# Tuning an antibody Fv against a bacterial aldo/keto reductase

The target was a bacterial aldo/keto reductase: MRSYFIPIFGYLIARRIDSLQPPYSLFWRQVEQDAMPFCVEQNISIIAYSSLAQGLLTGKFGPEHKFQEGDHRSKNKLFNGDNYQRAQQALAQLRPIADRHQCTLAQLSLAWLMSQPQTNAIAGFRNSAQAIDNAQAVEVKLSADELQDIDQIGRLVTDHLDDNPVMWDL

The starting Fv, numbered sequentially along each chain, was: VH: EVQLQQSGTVLARPGASVKMSCKASGYPFAVYDMHWVKQRPGQGLEWIGTIYPYNGLASYNQKFKGKAKLTAVTSASTAYMEVSSLTNEDSAVYYCTRQDRVGRPYLGYWGQGTSVTVSS VL: DVLMTQTPLSLPVSLGDQASISCRSSQSLLLLDISLFLEWYLQKPGQSPKLLIYKVSNRFSGVPDRFSGSGSGTDFTLKISRVEAEDLGVYYCFQNFRRATFGGGTKLEIK

All structures and binding outcomes described here were predicted by computation, and none was measured in an assay.

## The CDR3 loops and CDR-H1

Round 1 introduced VH Val102Tyr, which was computed to be favorable. In CDR-H3, valine had packed only against target Glu32, whereas tyrosine also reached target Arg29, Gln30, Gln33 and Thr158. A large ring with a polar tip probably suited this patch of polar side chains. Although VL Leu31 lost its contact with target Gln93, the variant became the current lead.

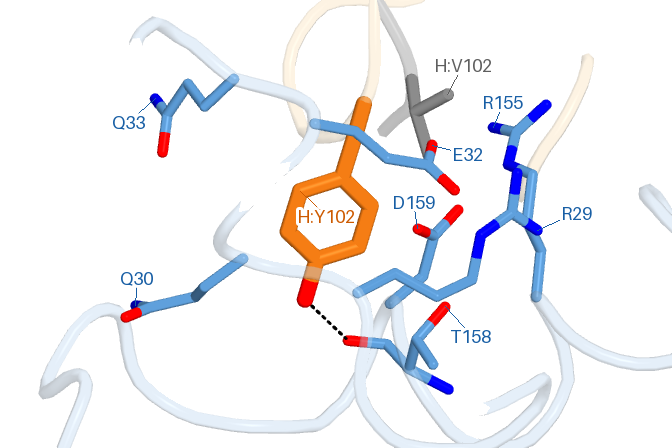
VH Val102Tyr is shown with the old side chain in gray, the new one in orange and target residues, including Arg29, Gln30, Glu32, Gln33 and Thr158, in blue. Only one of the repeated predictions is pictured each time, with dashes for its possible hydrogen bonds; the discussion ignores those that don't recur across predictions.

In round 2, VH Ala30Lys + VL Arg98Gly was computed to be favorable. In CDR-H1, lysine lay against target Val40, where alanine had made no lasting contact. In CDR-L3, glycine gave up arginine's salt bridge to target Asp149 but kept the backbone hydrogen bond to target Gln152. VH Tyr54 gained packing on target Ser115 and Gln116 while losing its hydrogen bond to target Gln118. Neither mutation could be credited alone, and both were carried forward.

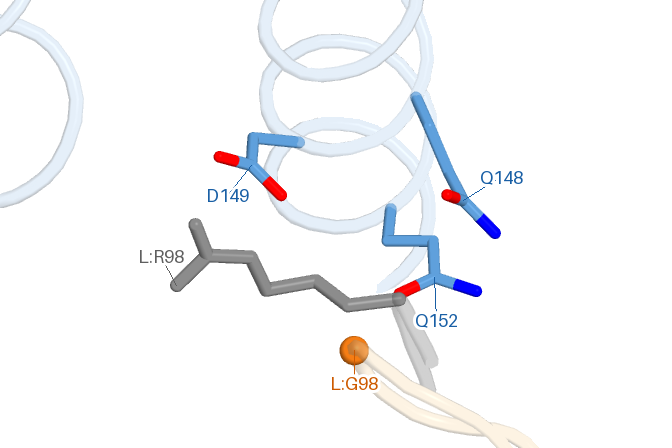
VL Arg98Gly is shown beside target Gln148, Asp149 and Gln152.

Round 3 tested VL Asn96Ser, computed to be unfavorable and therefore dropped. Both residues hydrogen-bonded to target Gln152 through their backbone. The contact between VL Leu31 and target Gln93, present again in the current lead, disappeared, but the contacts at the mutated site did not explain the result.

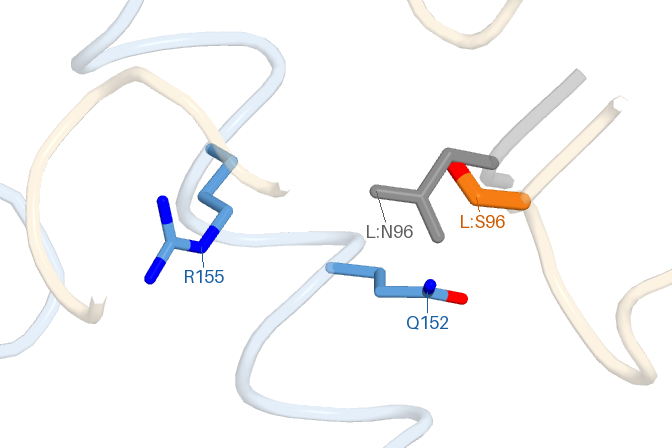
VL Asn96Ser appears with target Gln152 and Arg155.

## CDR-H2 and the charged contacts

Round 4 combined VH Ser59His + VL Leu32Ser + VL Gly98Leu, and the set was computed to be unfavorable. In CDR-H2, histidine kept serine's hydrogen bond to target Asp145 and packed against target Ala144, Asp145 and Gln148. VL Ser32 traded leucine's packing on target Gln89 and Leu156 for a hydrogen bond to target Arg86, and VL Leu98 lost the backbone bond to target Gln152. The VL losses may have outweighed the added packing, and the current lead stayed.

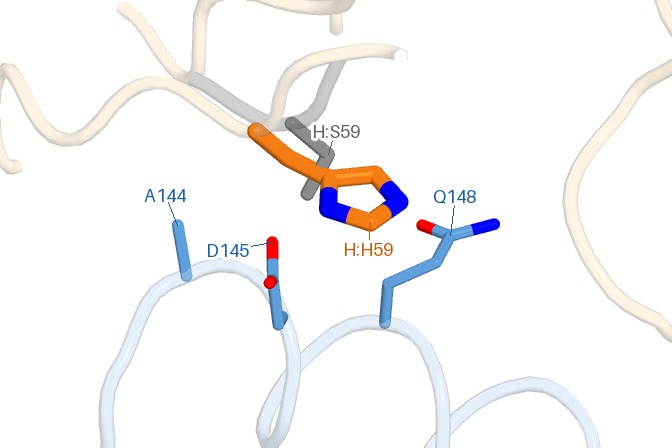
VH Ser59His is drawn with target Ala144, Asp145 and Gln148.

VH Arg101Ile + VL Arg99His, in round 5, was computed to be strongly unfavorable and was discarded. The variant could not be placed reliably on the target, leaving only the old contacts to interpret. VH Arg101 had formed a salt bridge with target Glu32 and a hydrogen bond with target Gln116, neither possible for an isoleucine side chain. VL Arg99 had no steady contact in the current lead, so the VH mutation seemed the likelier cause.

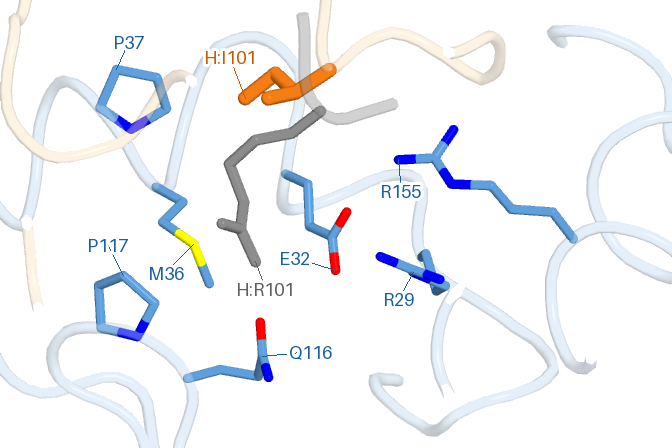
VH Arg101Ile is shown among target Arg29, Glu32, Met36, Gln116 and Pro117.

For round 6, VH Ser59Asp + VL Lys55His was computed to be highly unfavorable. No dependable complex emerged, and the pair was dropped. VH Ser59 had hydrogen-bonded to target Asp145 and the backbone of target Ala144, so aspartate plausibly brought like charges together. In CDR-L2, histidine may also have been too short to reproduce lysine's bond to the backbone of target Asp159.

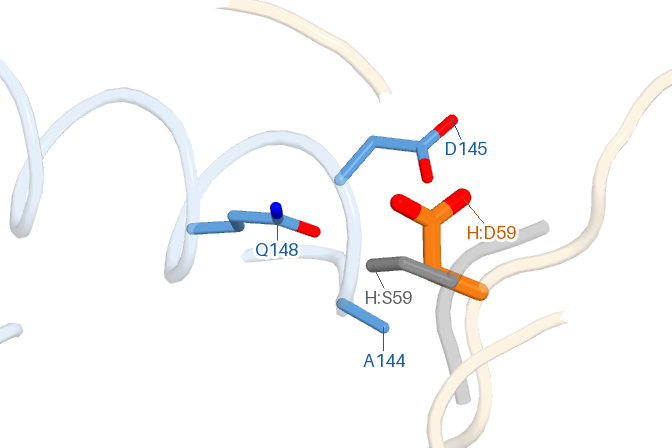
VH Ser59Asp appears beside target Ala144, Asp145 and Gln148.

## CDR-H1 and its neighbors

Round 7 made VH Pro28Thr + VH Tyr52Asn + VL Ile34Gly, which was computed to be roughly neutral. Threonine preserved proline's packing on target Pro37, Val40 and Glu41 and added a hydrogen bond to that glutamate. The other two positions at most grazed the target, before or after. Gains and losses elsewhere apparently balanced, and the current lead was retained.

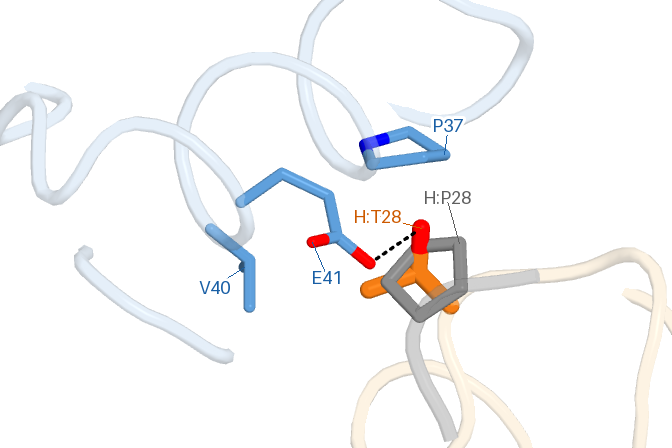
VH Pro28Thr is shown with target Pro37, Val40 and Glu41.

In round 8, VH Val31Leu + VH Ala58Val + VH Ser59Tyr was computed to be markedly unfavorable and was set aside without a credible binding geometry. VH Val31 had rested against target Met36, Pro37 and Val40, while VH Ala58 and VH Ser59 lay by target Ala144. All three side chains grew, so crowding was a possible cause.

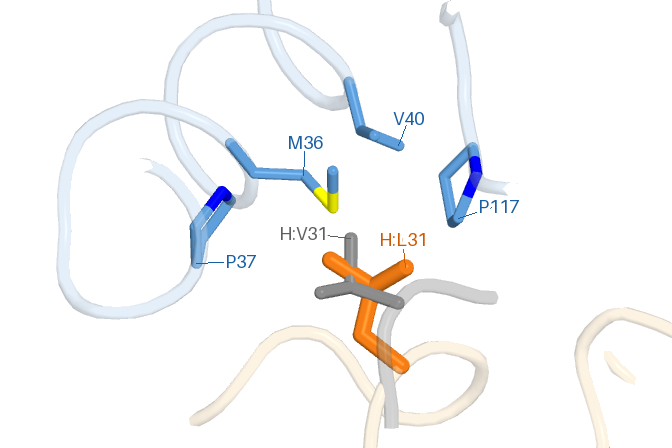
VH Val31Leu is drawn near target Met36, Pro37, Val40 and Pro117.

Round 9 brought VH Val31Phe + VH Tyr54Val + VH Tyr102Pro, computed to be strongly unfavorable. Its position on the target was uncertain, and it was not kept. The mutations removed one ring from target Ser115, Gln116 and Pro117 and another from target Arg29, Gln30 and Gln33, while adding bulk where valine had fitted. Proline could also have distorted CDR-H3.

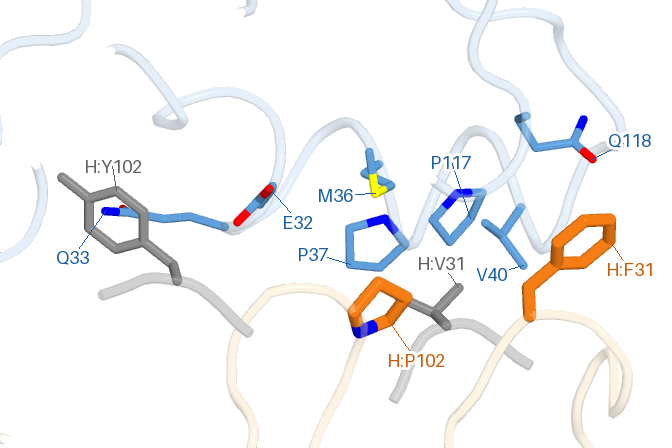
VH Val31Phe and VH Tyr102Pro appear with target Glu32, Gln33, Met36, Pro37 and Val40.

## The VL loops and their VH partners

VL Leu31Tyr + VL Gly98Val, the pair in round 10, was computed to be very unfavorable and was rejected. Tyrosine kept the contact with target Gln93 and added target Leu156, but valine lost the backbone bond to target Gln152, and VL Phe97 stopped packing there. Leucine had lost the same bond in round 4. Since arginine had supported it, branched hydrophobic side chains seemed a likelier problem than size alone.

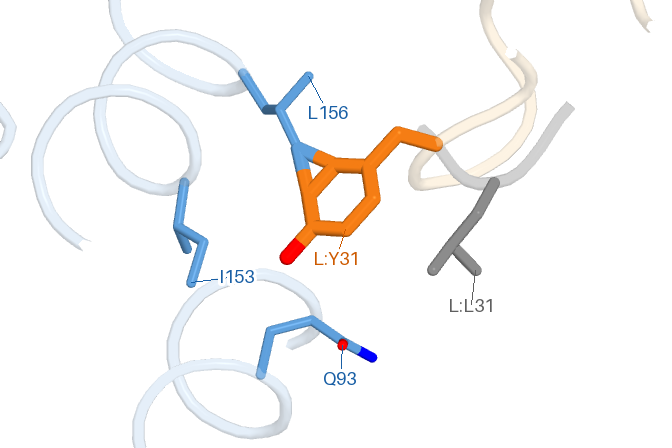
VL Leu31Tyr is shown beside target Gln93, Ile153 and Leu156.

Round 11 tried VH Ala58Met + VH Tyr102Glu + VL Lys55Arg, which was computed to be sharply unfavorable, so the current lead stood. The new contacts could not be modelled with confidence. Glutamate removed the ring that had covered target Arg29, Gln30 and Gln33, and may have been repelled by target Glu32 and Asp34. Arginine kept lysine's charge, though perhaps not its fit against target Asp159.

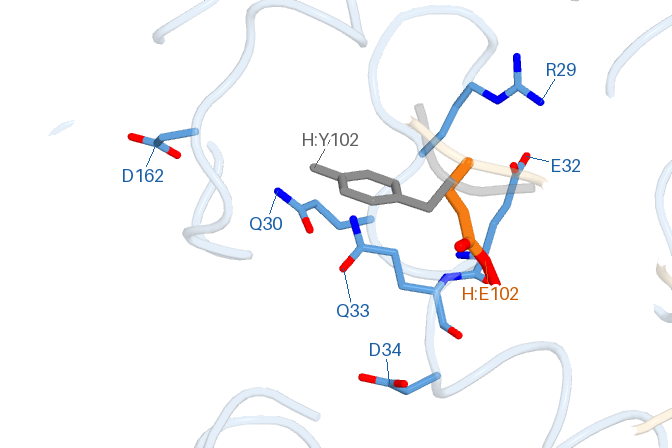
VH Tyr102Glu is drawn among target Arg29, Gln30, Glu32, Gln33 and Asp34.

In round 12, VH Lys30Pro + VL Leu32Tyr + VL Phe97His was computed to be unfavorable by a wide margin. It gave no trustworthy complex and was dropped. VH Lys30 had packed against target Val40, VL Leu32 against target Gln89 and Leu156, and VL Phe97 against target Gln152. Disturbing any of these could have contributed.

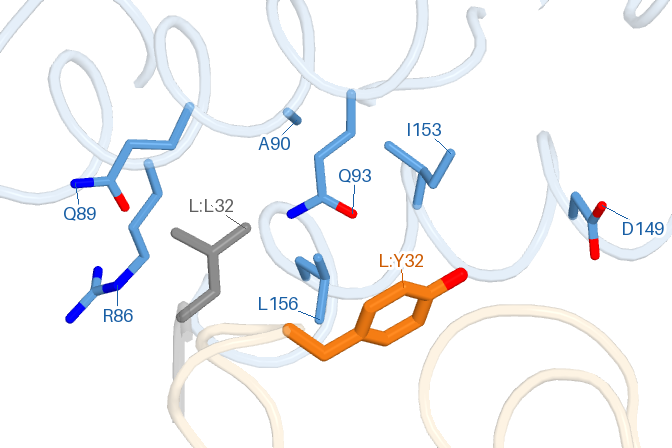
VL Leu32Tyr, laid onto the earlier design's pose, is shown near target Arg86, Gln89, Gln93 and Leu156.

The round 13 set, VH Tyr102His + VL Leu36Tyr + VL Arg99Tyr, was computed to be strongly unfavorable and was not adopted. With no reliable structure, the cause remained unclear. Histidine may have fallen short of tyrosine's hydrogen bond to target Gln30, and VL Tyr36 may have crowded target Asp159 and His160, which leucine had only brushed.

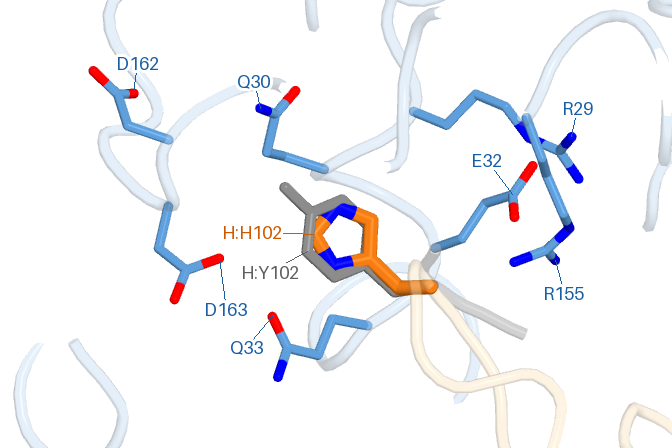
VH Tyr102His appears with target Arg29, Gln30, Glu32 and Gln33.

## The VH loops and CDR-L3

Round 14 joined VH Pro28Thr + VH Tyr52Asn + VL Asn96Ser, and the combination was computed to be favorable, becoming the current lead. Threonine again added a hydrogen bond to target Glu41, asparagine made no lasting contact, and serine kept the backbone bond to target Gln152. Elsewhere, VH Thr50 gained packing on target Gln148, and hydrogen bonds formed from VH Tyr54 to target Gln118 and from VH Asp100 to target Arg155, while some contacts with target Ser115 and Ala144 vanished. The serine had been unfavorable alone and the VH pair neutral alongside VL Ile34Gly, suggesting that their effects depended on context.

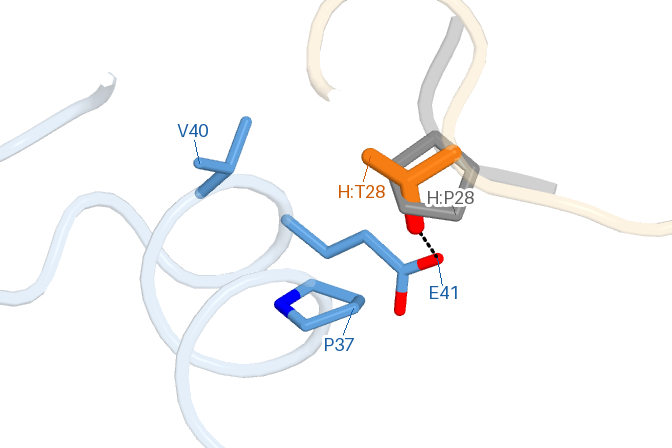
VH Pro28Thr is drawn against target Pro37, Val40 and Glu41.

In round 15, VH Tyr102His + VH Gly103Gln + VL Phe97Thr was computed to be highly unfavorable and was discarded. Tyrosine had packed broadly and hydrogen-bonded to target Gln30, Glu32 and Asp162. Histidine managed only packing on target Gln33 and a backbone bond to target Arg155. Glutamine merely skimmed the surface, and threonine lost phenylalanine's packing on target Gln152 and Leu156. The salt bridge from VH Arg104 to target Asp34 also broke. Shrinking both large aromatic side chains probably contributed.

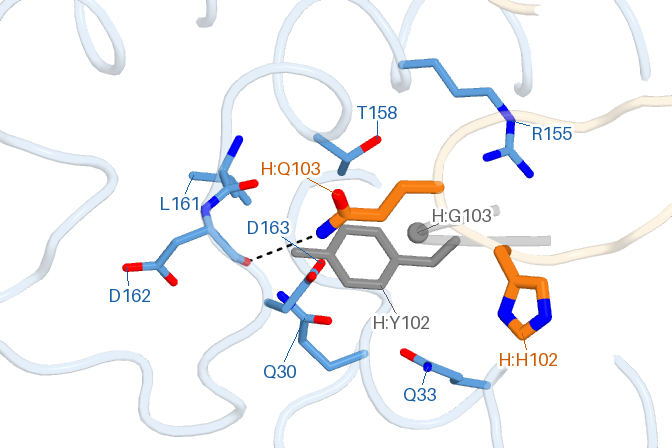
VH Tyr102His and VH Gly103Gln are shown with target Gln30, Gln33, Arg155, Thr158 and Asp162.

## The whole interface

The best design came from round 14 and was computed to be far more favorable than the start. It carried VH Pro28Thr + Ala30Lys + Tyr52Asn + Val102Tyr and VL Asn96Ser + Arg98Gly.

Its sequence was: VH: EVQLQQSGTVLARPGASVKMSCKASGYTFKVYDMHWVKQRPGQGLEWIGTINPYNGLASYNQKFKGKAKLTAVTSASTAYMEVSSLTNEDSAVYYCTRQDRYGRPYLGYWGQGTSVTVSS VL: DVLMTQTPLSLPVSLGDQASISCRSSQSLLLLDISLFLEWYLQKPGQSPKLLIYKVSNRFSGVPDRFSGSGSGTDFTLKISRVEAEDLGVYYCFQSFGRATFGGGTKLEIK

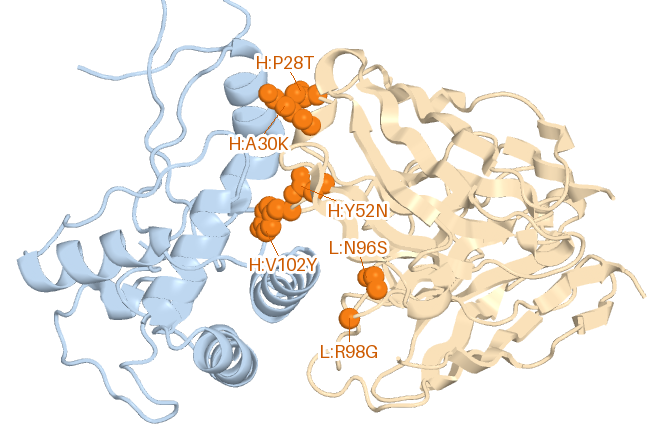
The final complex is shown with the target in pale blue, the binder in pale orange and side chains that differ from the start as orange spheres.

The predictions most clearly favored tyrosine at VH 102, against target Arg29, Gln30 and Gln33, the only gain isolated by a single mutation. Beside it, the favored design kept VH Arg101 and VH Arg104 opposite target Glu32 and Asp34. It placed compact VH Thr28 and VH Val31 against target Pro37 and Val40, aromatic VH Tyr54 on target Pro117, and small, neutral VH Ser59 by target Asp145. Hydrophobic VL Leu32, VL Phe37 and VL Phe97 covered the patch around target Gln152 and Leu156, supported by backbone bonds from VL Ser96 and VL Gly98, while VL Lys55 reached target Asp159.

With less certainty, because these mutations came in groups, the predictions disfavored acidic residues facing acidic patches, extra bulk at VH 31 or VH 59, branched hydrophobic residues at VL 98, and smaller replacements for VH Tyr102 or VL Phe97.